Researcher: The target is L-rhamnose mutarotase from Bacteroidota, possibly one domain of it: MKRILQFTIICLTAVISNACQRETVQFDEYVFAIQLVNDPIKIQEYIAHHKTVWPEVEAGFRKAGYTSIRLYRFENYVTMVIKVPRGTDIRKIATNEALNTEKIKAWNKLMATYQQGLPGAGTWVAMDKLYEFQNPK

The starting design is a 77-residue minibinder: QKTKEEQEEDNEILDKFIDMMEDMKEDLEKDMGPEAAEEALEEIVSKSQLWAILVLMNGGRYSTFAELKAARAARQQ

A model of the two together, with the target as the first chain:
């Protein structure tokens, strides 16, 4: 939905406007997968840690510029969905000093005790977009 | 294909990432020996969401943090 353009006097702003249309904030999306250590107790601890993420960690996420971070789980597999504002250089998020605080270092150390790589990989694996349906309006 | 300027910018970002992670190694060394700290650092970095982002950006050129550090050392020779 455009914010303004179609509001304006017809002929005046046919090219660009932002008066009458609303646009959603646009984002870039990245998807990754990893495994948890396949231990039911450790899996439940991992889940519990994510019910109340440390406030200092979330503050770091906000200061670094993430729009959202979502985790989904099936058995010991986890998918992470990261959204940032469109055009964000995510390499600079990875090196943002707000993500290099003592609490975030401690969080990363703790999370590593629950995680293992996918078979054949020792880390998070980036997932390719295979398909997208987008309903035209 | 990246230009030379784009490759240099990437290297600057990767070098900054290495420096950030090496700061953590100093803390780990207080709790364990240097070899154990290096292994622990590799494990922590490889499991981090920050590493996931960098691997995405570099097209998988470096599979491990150790490879990334070796590449910087080679550039500095």
């Amino acid at each position: 939905m455009k914010r303004i353009l179609q509001f304006t006097i017809i002929c005046l702003t046919a090219v660009i406007s932002n008066a009458c249309q609303r646009e959603t904030v646009q984002f870039d999306e990245y998807v990754f997968a990893i495994q948890l250590v396949n231990d039911p107790i450790k899996i439940q601890e991992y889940i519990a840690h994510h019910k109340t993420v440390w406030p200092e960690v979330e503050a770091g996420f906000r200061k670094a510029g993430y729009t959202s971070i979502r985790l989904y789980r099936f058995e010991n597999y986890v998918t992470m969905v990261i959204k940032v504002p469109r055009g964000t250089d995510i390499r600079k998020i990875a090196t943002n000093e707000a993500l290099n605080t003592e609490k975030i270092k401690a969080w990363n150390k703790l999370m590593a005790t629950y995680q293992q790589g996918l078979p054949g990989a020792g880390t998070w694996v980036a997932m390719d977009k295979l398909y997208e349906f987008q309903n035209p309006k | 294909q990246k230009t030379k300027e784009e490759q240099e910018e990437d290297n600057e970002i990767l070098d900054k990432f290495i420096d950030m992670m090496e700061d953590m190694k100093e803390d780990l060394e207080k709790d364990m020996g240097p070899e154990a700290a290096e292994e622990a650092l590799e494990e922590i970095v490889s499991k981090s969401q920050l590493w996931a982002i960098l691997v995405l950006m570099n097209g998988g050129r470096y599979s491990t943090f150790a490879e990334l550090k070796a590449a910087r050392a080679a550039r500095q020779q």

How does it sit?

Modeller: Binder helix 1 runs past target Arg91, Thr95, Asn100 and Lys105. Helix 2 makes backbone hydrogen bonds to target Gln115, Thr123 and Trp124. Helix 3 lies against a largely hydrophobic target patch that includes Phe32, Tyr66, Met80 and Ile90. All structures and binding outcomes here are predictions, with no experimental measurements behind them.

Researcher: Binder Asp31, in helix 1, just grazes target Lys109. Would the design bind better or worse after Asp31→Arg?

Modeller: Worse, by the prediction. Arginine puts a positive charge near target Lys109, so repulsion is a likely cause. Binder Ile44 also loses contact with target Asn108. The starting design stays as the baseline.

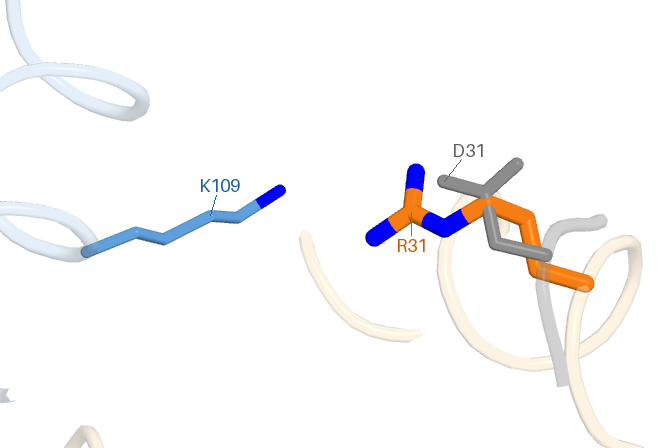
Asp31→Arg beside target Lys109, with the old side chain gray, the new one orange and target residues blue. Here and below, any dashes link polar atoms that lie close in one sampled model; a bond that most other predictions lack is treated as absent in the text.

Researcher: Binder Lys47, in helix 2, rests against target Ala112, Gln115 and Gln116. I'm deciding whether to order Lys47→Phe. Does it bind better or worse than the baseline?

Modeller: Neither, it's predicted to be about the same, so lysine stays. The ring adds contacts with target Ile34, Gly122 and Thr123. The residue's backbone hydrogen bonds persist, but lysine's bond to the backbone of target Gln115 goes, perhaps offsetting the extra packing.

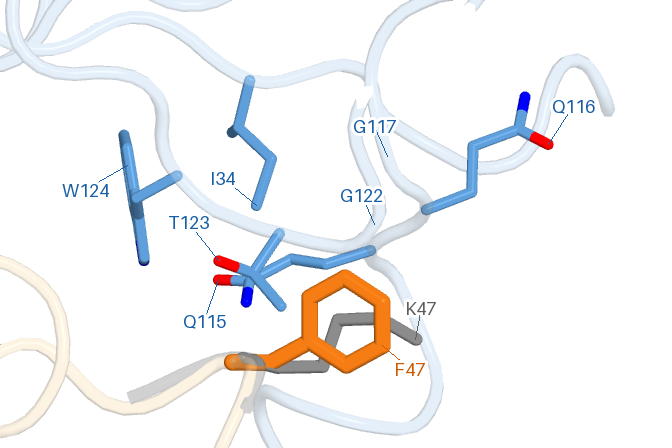
Lys47→Phe among target Ile34, Gln115, Gln116 and Thr123.

Researcher: Binder Ala52, in helix 3, sits against target Phe32 and Trp124. True or false: with Ala52→Leu, the design no longer binds as well as the baseline.

Modeller: True, predicted binding is far worse. There is no reliable bound arrangement to read contacts from, but leucine probably needs more room than those aromatic rings leave.

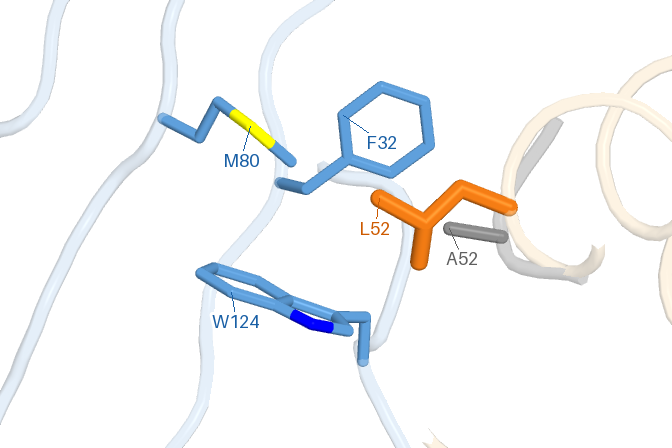
Ala52→Leu with target Phe32, Met80 and Trp124.

Researcher: At the same position, is binding preserved, improved or reduced following Ala52→Ile?

Modeller: Reduced, in the prediction. Isoleucine still touches target Phe32 and Trp124, but binder Leu50 parts from target Leu99. Both larger residues suggest a site sized for alanine's methyl group.

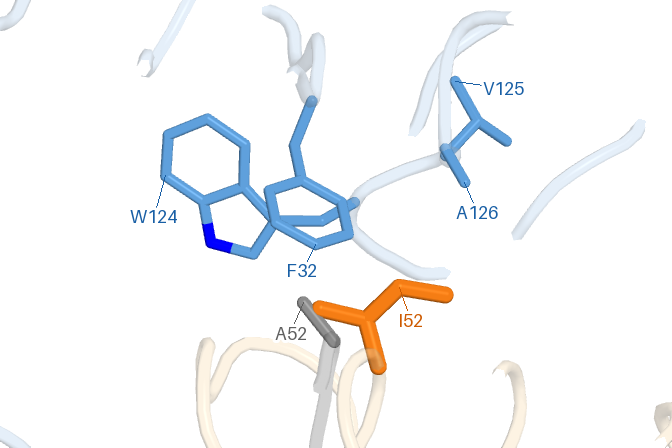
Ala52→Ile with target Phe32, Trp124, Val125 and Ala126.

Researcher: Binder Ser46, in helix 2, hydrogen-bonds through its backbone to target Thr123. Is Ser46→His likely to make the binder stickier?

Modeller: No, it's expected to be less sticky. That bond survives, but binder Ile44, Leu50 and Ile53 lose contact with target Asn108, Leu99 and Tyr66, respectively. Other contacts appear, so histidine may shift how the binder sits.

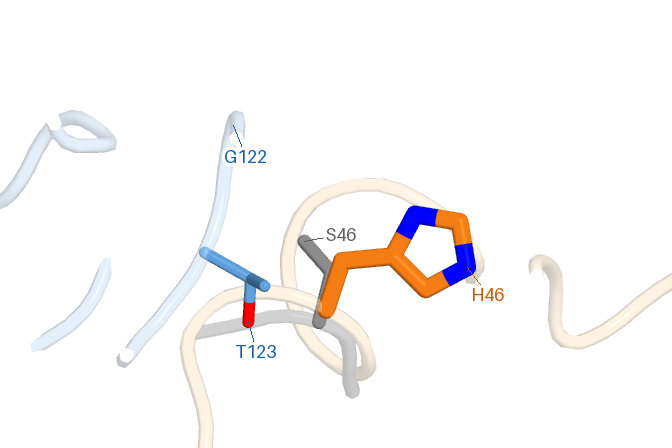
Ser46→His beside target Gly122 and Thr123.

Researcher: Binder Gln49, in helix 3, hydrogen-bonds to target Tyr66 and touches Met80. What is the expected affinity change for Gln49→Pro together with Ser46→Ala and Lys47→Phe, at the two backbone-bonded positions?

Modeller: A decrease. Ala46 keeps its backbone bond, Phe47 loses the bonds to target Gln115, and Pro49 touches target Met80 and Trp124 without bonding to Tyr66. Lost hydrogen bonds and proline's rigid backbone could contribute, but the proline's share isn't isolated.

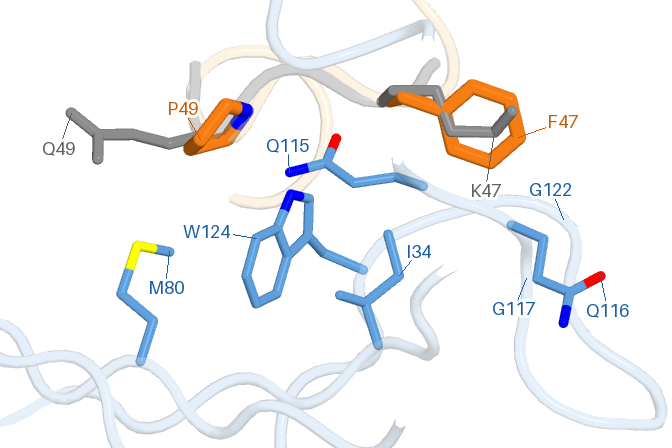
Lys47→Phe and Gln49→Pro with target Ile34, Met80, Gln115 and Trp124.

Researcher: Binder Phe17, in helix 1, only brushes target Ala94 and Thr95. Would binding be better or worse after Phe17→Arg?

Modeller: Worse, as modelled. Arginine lies against target Ala94 and hydrogen-bonds to its backbone, and more hydrogen bonds appear elsewhere. These contacts don't explain the decline.

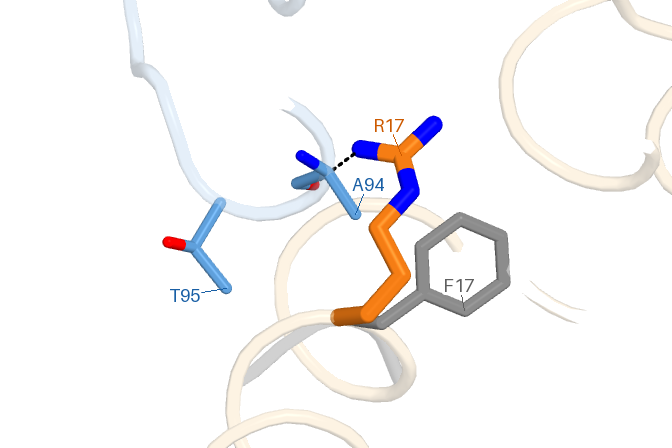
Phe17→Arg beside target Ala94 and Thr95.

Researcher: I'm considering ordering Phe17→Leu at that same lightly touching position. Does it bind better or worse than the baseline?

Modeller: Worse; predicted binding drops. Leucine only skims target Thr95, while binder Ile44 and Leu50 lose target Asn108 and Leu99, respectively. Hydrophobicity alone doesn't seem to replace the ring.

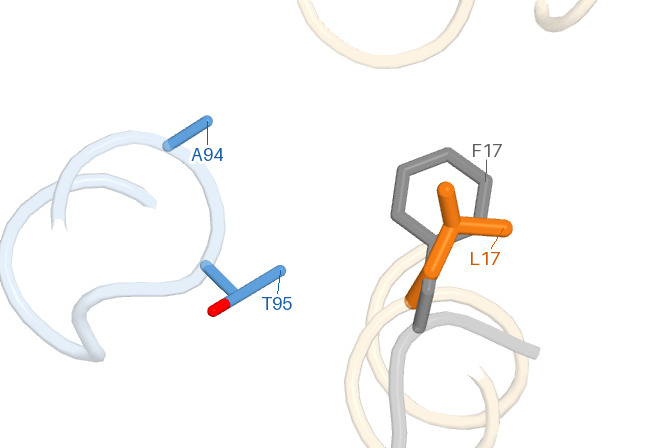
Phe17→Leu beside target Ala94 and Thr95.

Researcher: Binder Ile44, in helix 2, leans on target Asn108 and Lys109. True or false: with Ile44→Lys, the design no longer binds as well as the baseline.

Modeller: True, it's predicted to bind far less well, and its placement becomes uncertain. Trading nonpolar packing for a positive charge near target Lys109 is a plausible cause.

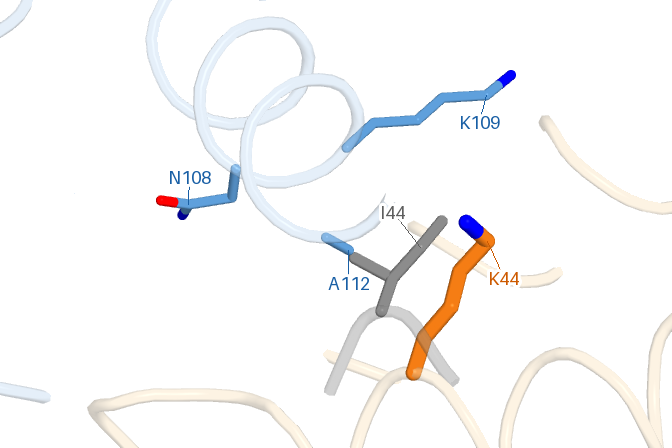
Ile44→Lys with target Asn108, Lys109 and Ala112.

Researcher: Back to binder Ser46 and its backbone bond to target Thr123. What affinity change is expected for Ser46→Ala alone?

Modeller: A decrease. The bond remains, but the same three contacts disappear as with histidine. Since larger and smaller replacements both fall short, serine's hydroxyl may help set the local shape.

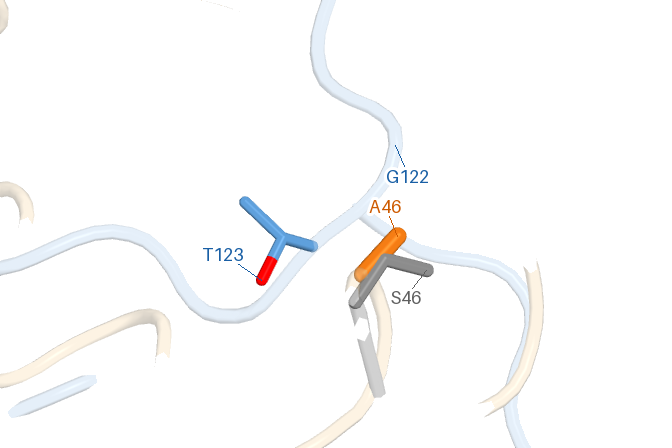
Ser46→Ala beside target Gly122 and Thr123.

Researcher: Binder Glu9, in helix 1, forms a salt bridge with target Arg91. In helix 3, Gln49 bonds to target Tyr66, and Leu54 touches target Ala94. Are Glu9→Asp, Gln49→Arg and Leu54→Glu together likely to make the binder stickier?

Modeller: No, it's predicted to be far less sticky, with no dependable bound structure. Two new charges near the hydrophobic patch may be costly to shield from water, but no single mutation can be blamed.

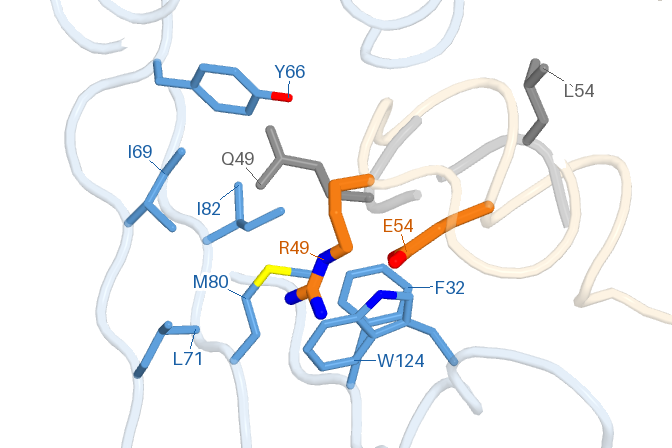
Gln49→Arg and Leu54→Glu laid onto the baseline's pose, with target Phe32, Tyr66, Met80 and Trp124.

Researcher: Returning to binder Phe17 and its faint contact with target Ala94 and Thr95, what is the expected affinity change for Phe17→Gln?

Modeller: A decrease. Glutamine hardly reaches target Thr95, and binder Leu50 loses target Leu99, despite gains elsewhere. Taken with arginine and leucine, this suggests that the ring supports the binder's own packing.

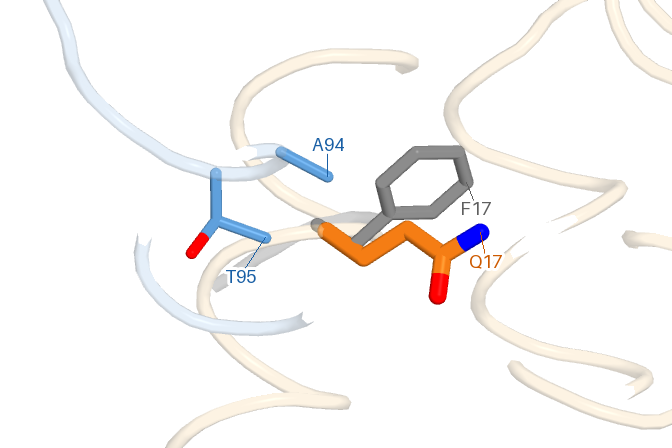
Phe17→Gln beside target Ala94 and Thr95.

Researcher: Binder Leu50, in helix 3, touches target Leu99. Would the design bind better or worse after Leu50→Glu?

Modeller: Better, by the prediction, and this becomes the baseline. Glutamate keeps target Leu99 and adds Ala94, while binder Lys16, Phe17 and Leu54 gain contacts with target Glu97, Thr95 and Arg91, respectively. Its carbon stem may preserve packing while its charged tip suits the patch's more polar rim.

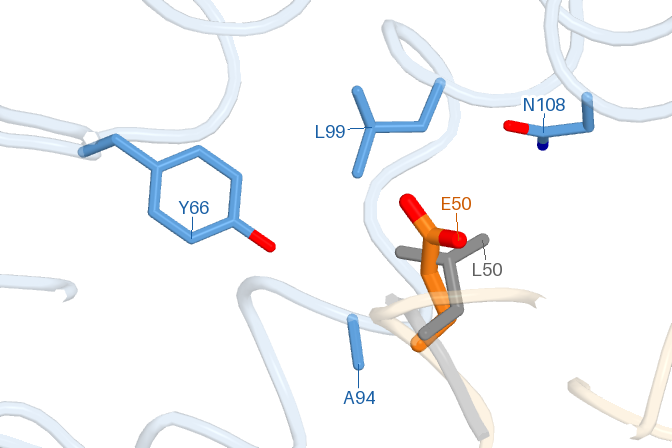
Leu50→Glu with target Tyr66, Ala94, Leu99 and Asn108.

Researcher: Binder Met20, in helix 1, lies against target Thr95 and Asn100. If I order Met20→Tyr, should it bind better or worse than this baseline?

Modeller: Neither; predicted binding is about the same, so methionine stays. Tyrosine keeps both contacts and adds target Glu97, but binder Lys16 loses that residue and its hydrogen bond to target Thr95. The changes may cancel.

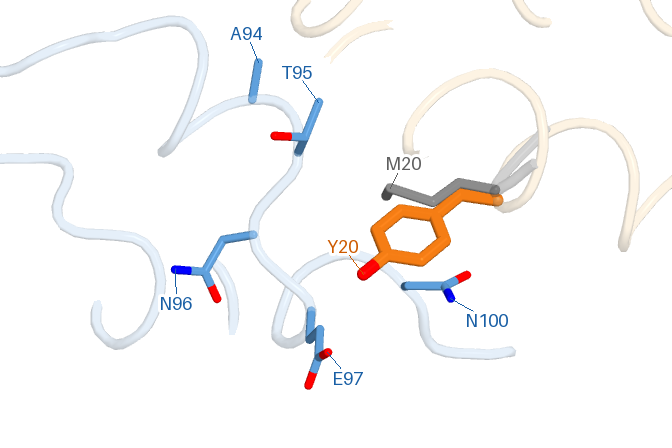
Met20→Tyr with target Thr95, Glu97 and Asn100.

Researcher: In this baseline, binder Glu9 pairs with target Lys92 and sits near the like charge of target Asp89. True or false: with Glu9→Tyr, the design no longer binds as well.

Modeller: False; it's expected to bind about as well. Tyrosine hydrogen-bonds to target Asp89 and rests against it, Arg91 and Lys92. That, with less repulsion, probably compensates for the salt bridge. The baseline keeps Glu9.

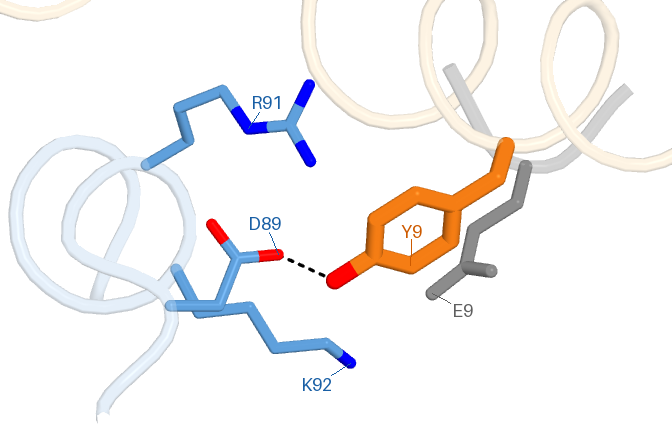
Glu9→Tyr with target Asp89, Arg91 and Lys92.

Researcher: In binder helix 1, Asp23 grazes target Asn100 and Lys105, and Met24 touches that lysine. Binder Leu54 meets target Arg91 and Ala94. Is binding preserved, improved or reduced following Asp23→Glu, Met24→Phe and Leu54→Ile?

Modeller: Improved, as computed, and all three enter the baseline. The longer Glu23 hydrogen-bonds to target Asn100, Phe24 stays against target Lys105, and Ile54 only brushes target Ala94. Binder Asp27 gains a salt bridge with target Lys105. Better polar pairing along helix 1 may explain it, though the credit can't be divided.

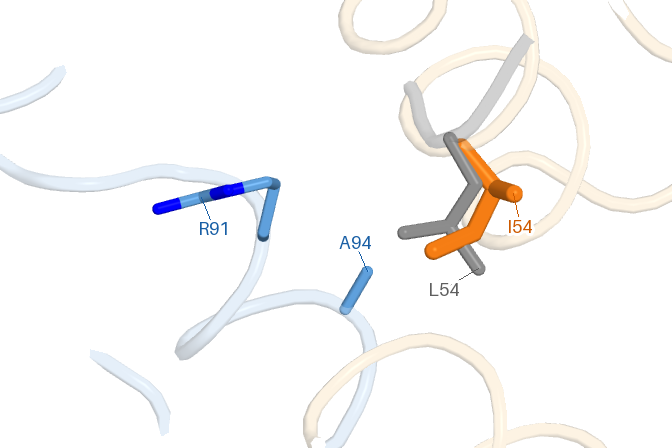
Leu54→Ile beside target Arg91 and Ala94.

Researcher: Binder Ile53, in helix 3, touches target Tyr66, Ile90 and Ala94. Is Ile53→Trp likely to make the binder stickier?

Modeller: Yes, it's predicted to be stickier and becomes the baseline. Tryptophan contacts target Tyr30, Phe32, Tyr66, Ile82, Ile90 and Ile93, and hydrogen-bonds to Tyr66. Its broad ring probably fills this hydrophobic pocket more fully, although binder Glu23 loses its bond to target Asn100.

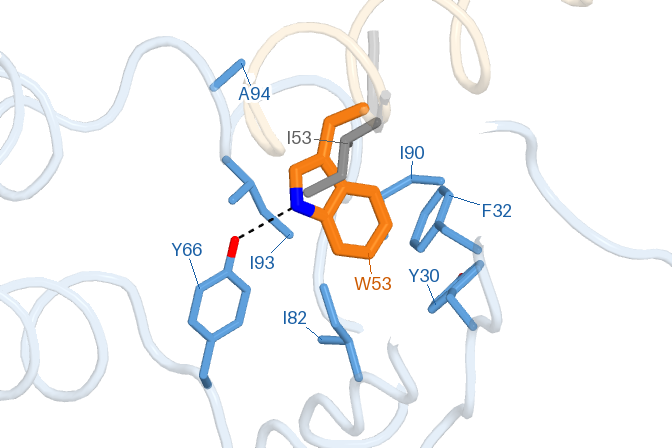
Ile53→Trp among target Tyr30, Phe32, Tyr66, Ile82, Ile90 and Ile93.

Researcher: Binder Gln49 and Trp53 now both bond to target Tyr66, and binder Glu50 bonds to target Asn108. What is the expected affinity change for Gln49→Ala, Glu50→Leu and Trp53→Ile together?

Modeller: A large decrease, so the baseline stands. Those hydrogen bonds vanish. Ala49 keeps only target Met80, Leu50 makes glancing contacts, and Ile53 reaches just target Ile90 and Ala94. Losing polar anchors and pocket filling together is the likely cause.

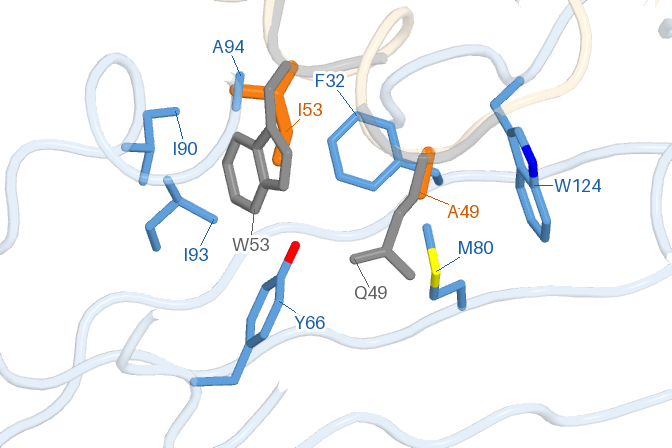
Trp53→Ile and Gln49→Ala with target Phe32, Tyr66, Met80 and Ile90.

Researcher: Which design is best overall?

Modeller: The one carrying Asp23→Glu, Met24→Phe, Leu50→Glu, Ile53→Trp and Leu54→Ile. It's predicted to bind far better than the start, with a confidently modelled interface: QKTKEEQEEDNEILDKFIDMMEEFKEDLEKDMGPEAAEEALEEIVSKSQEWAWIVLMNGGRYSTFAELKAARAARQQ

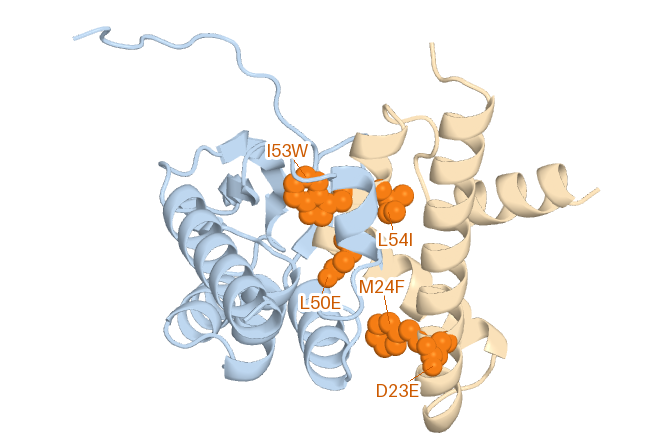
The final complex, with the target pale blue, the binder pale orange and side chains that differ from the start as orange spheres.

Researcher: What does this target want from a binder?

Modeller: In binder helix 3, the predictions favor tryptophan at 53 filling the hydrophobic pocket, glutamate at 50 reaching target Asn108, and a small alanine at 52 against target Phe32 and Trp124. Binder Gln49 bonds to target Tyr66, though it is never changed alone. In helix 2, they favor nonpolar Ile44 and serine at 46, while backbone-bonded position 47 accepts lysine or phenylalanine.

In helix 1, they favor keeping Phe17, and adopting Glu23 and Phe24 as a set with helix 3's Ile54. Acidic residues along helix 1 pair with target Arg91 and Lys105, and binder positions 9 and 20 tolerate tyrosine without gain. The predictions argue against bulk at binder position 52, positive charge at 31 or 44 near target Lys109, and stripping helix 3 of its hydrogen bonds and large ring together.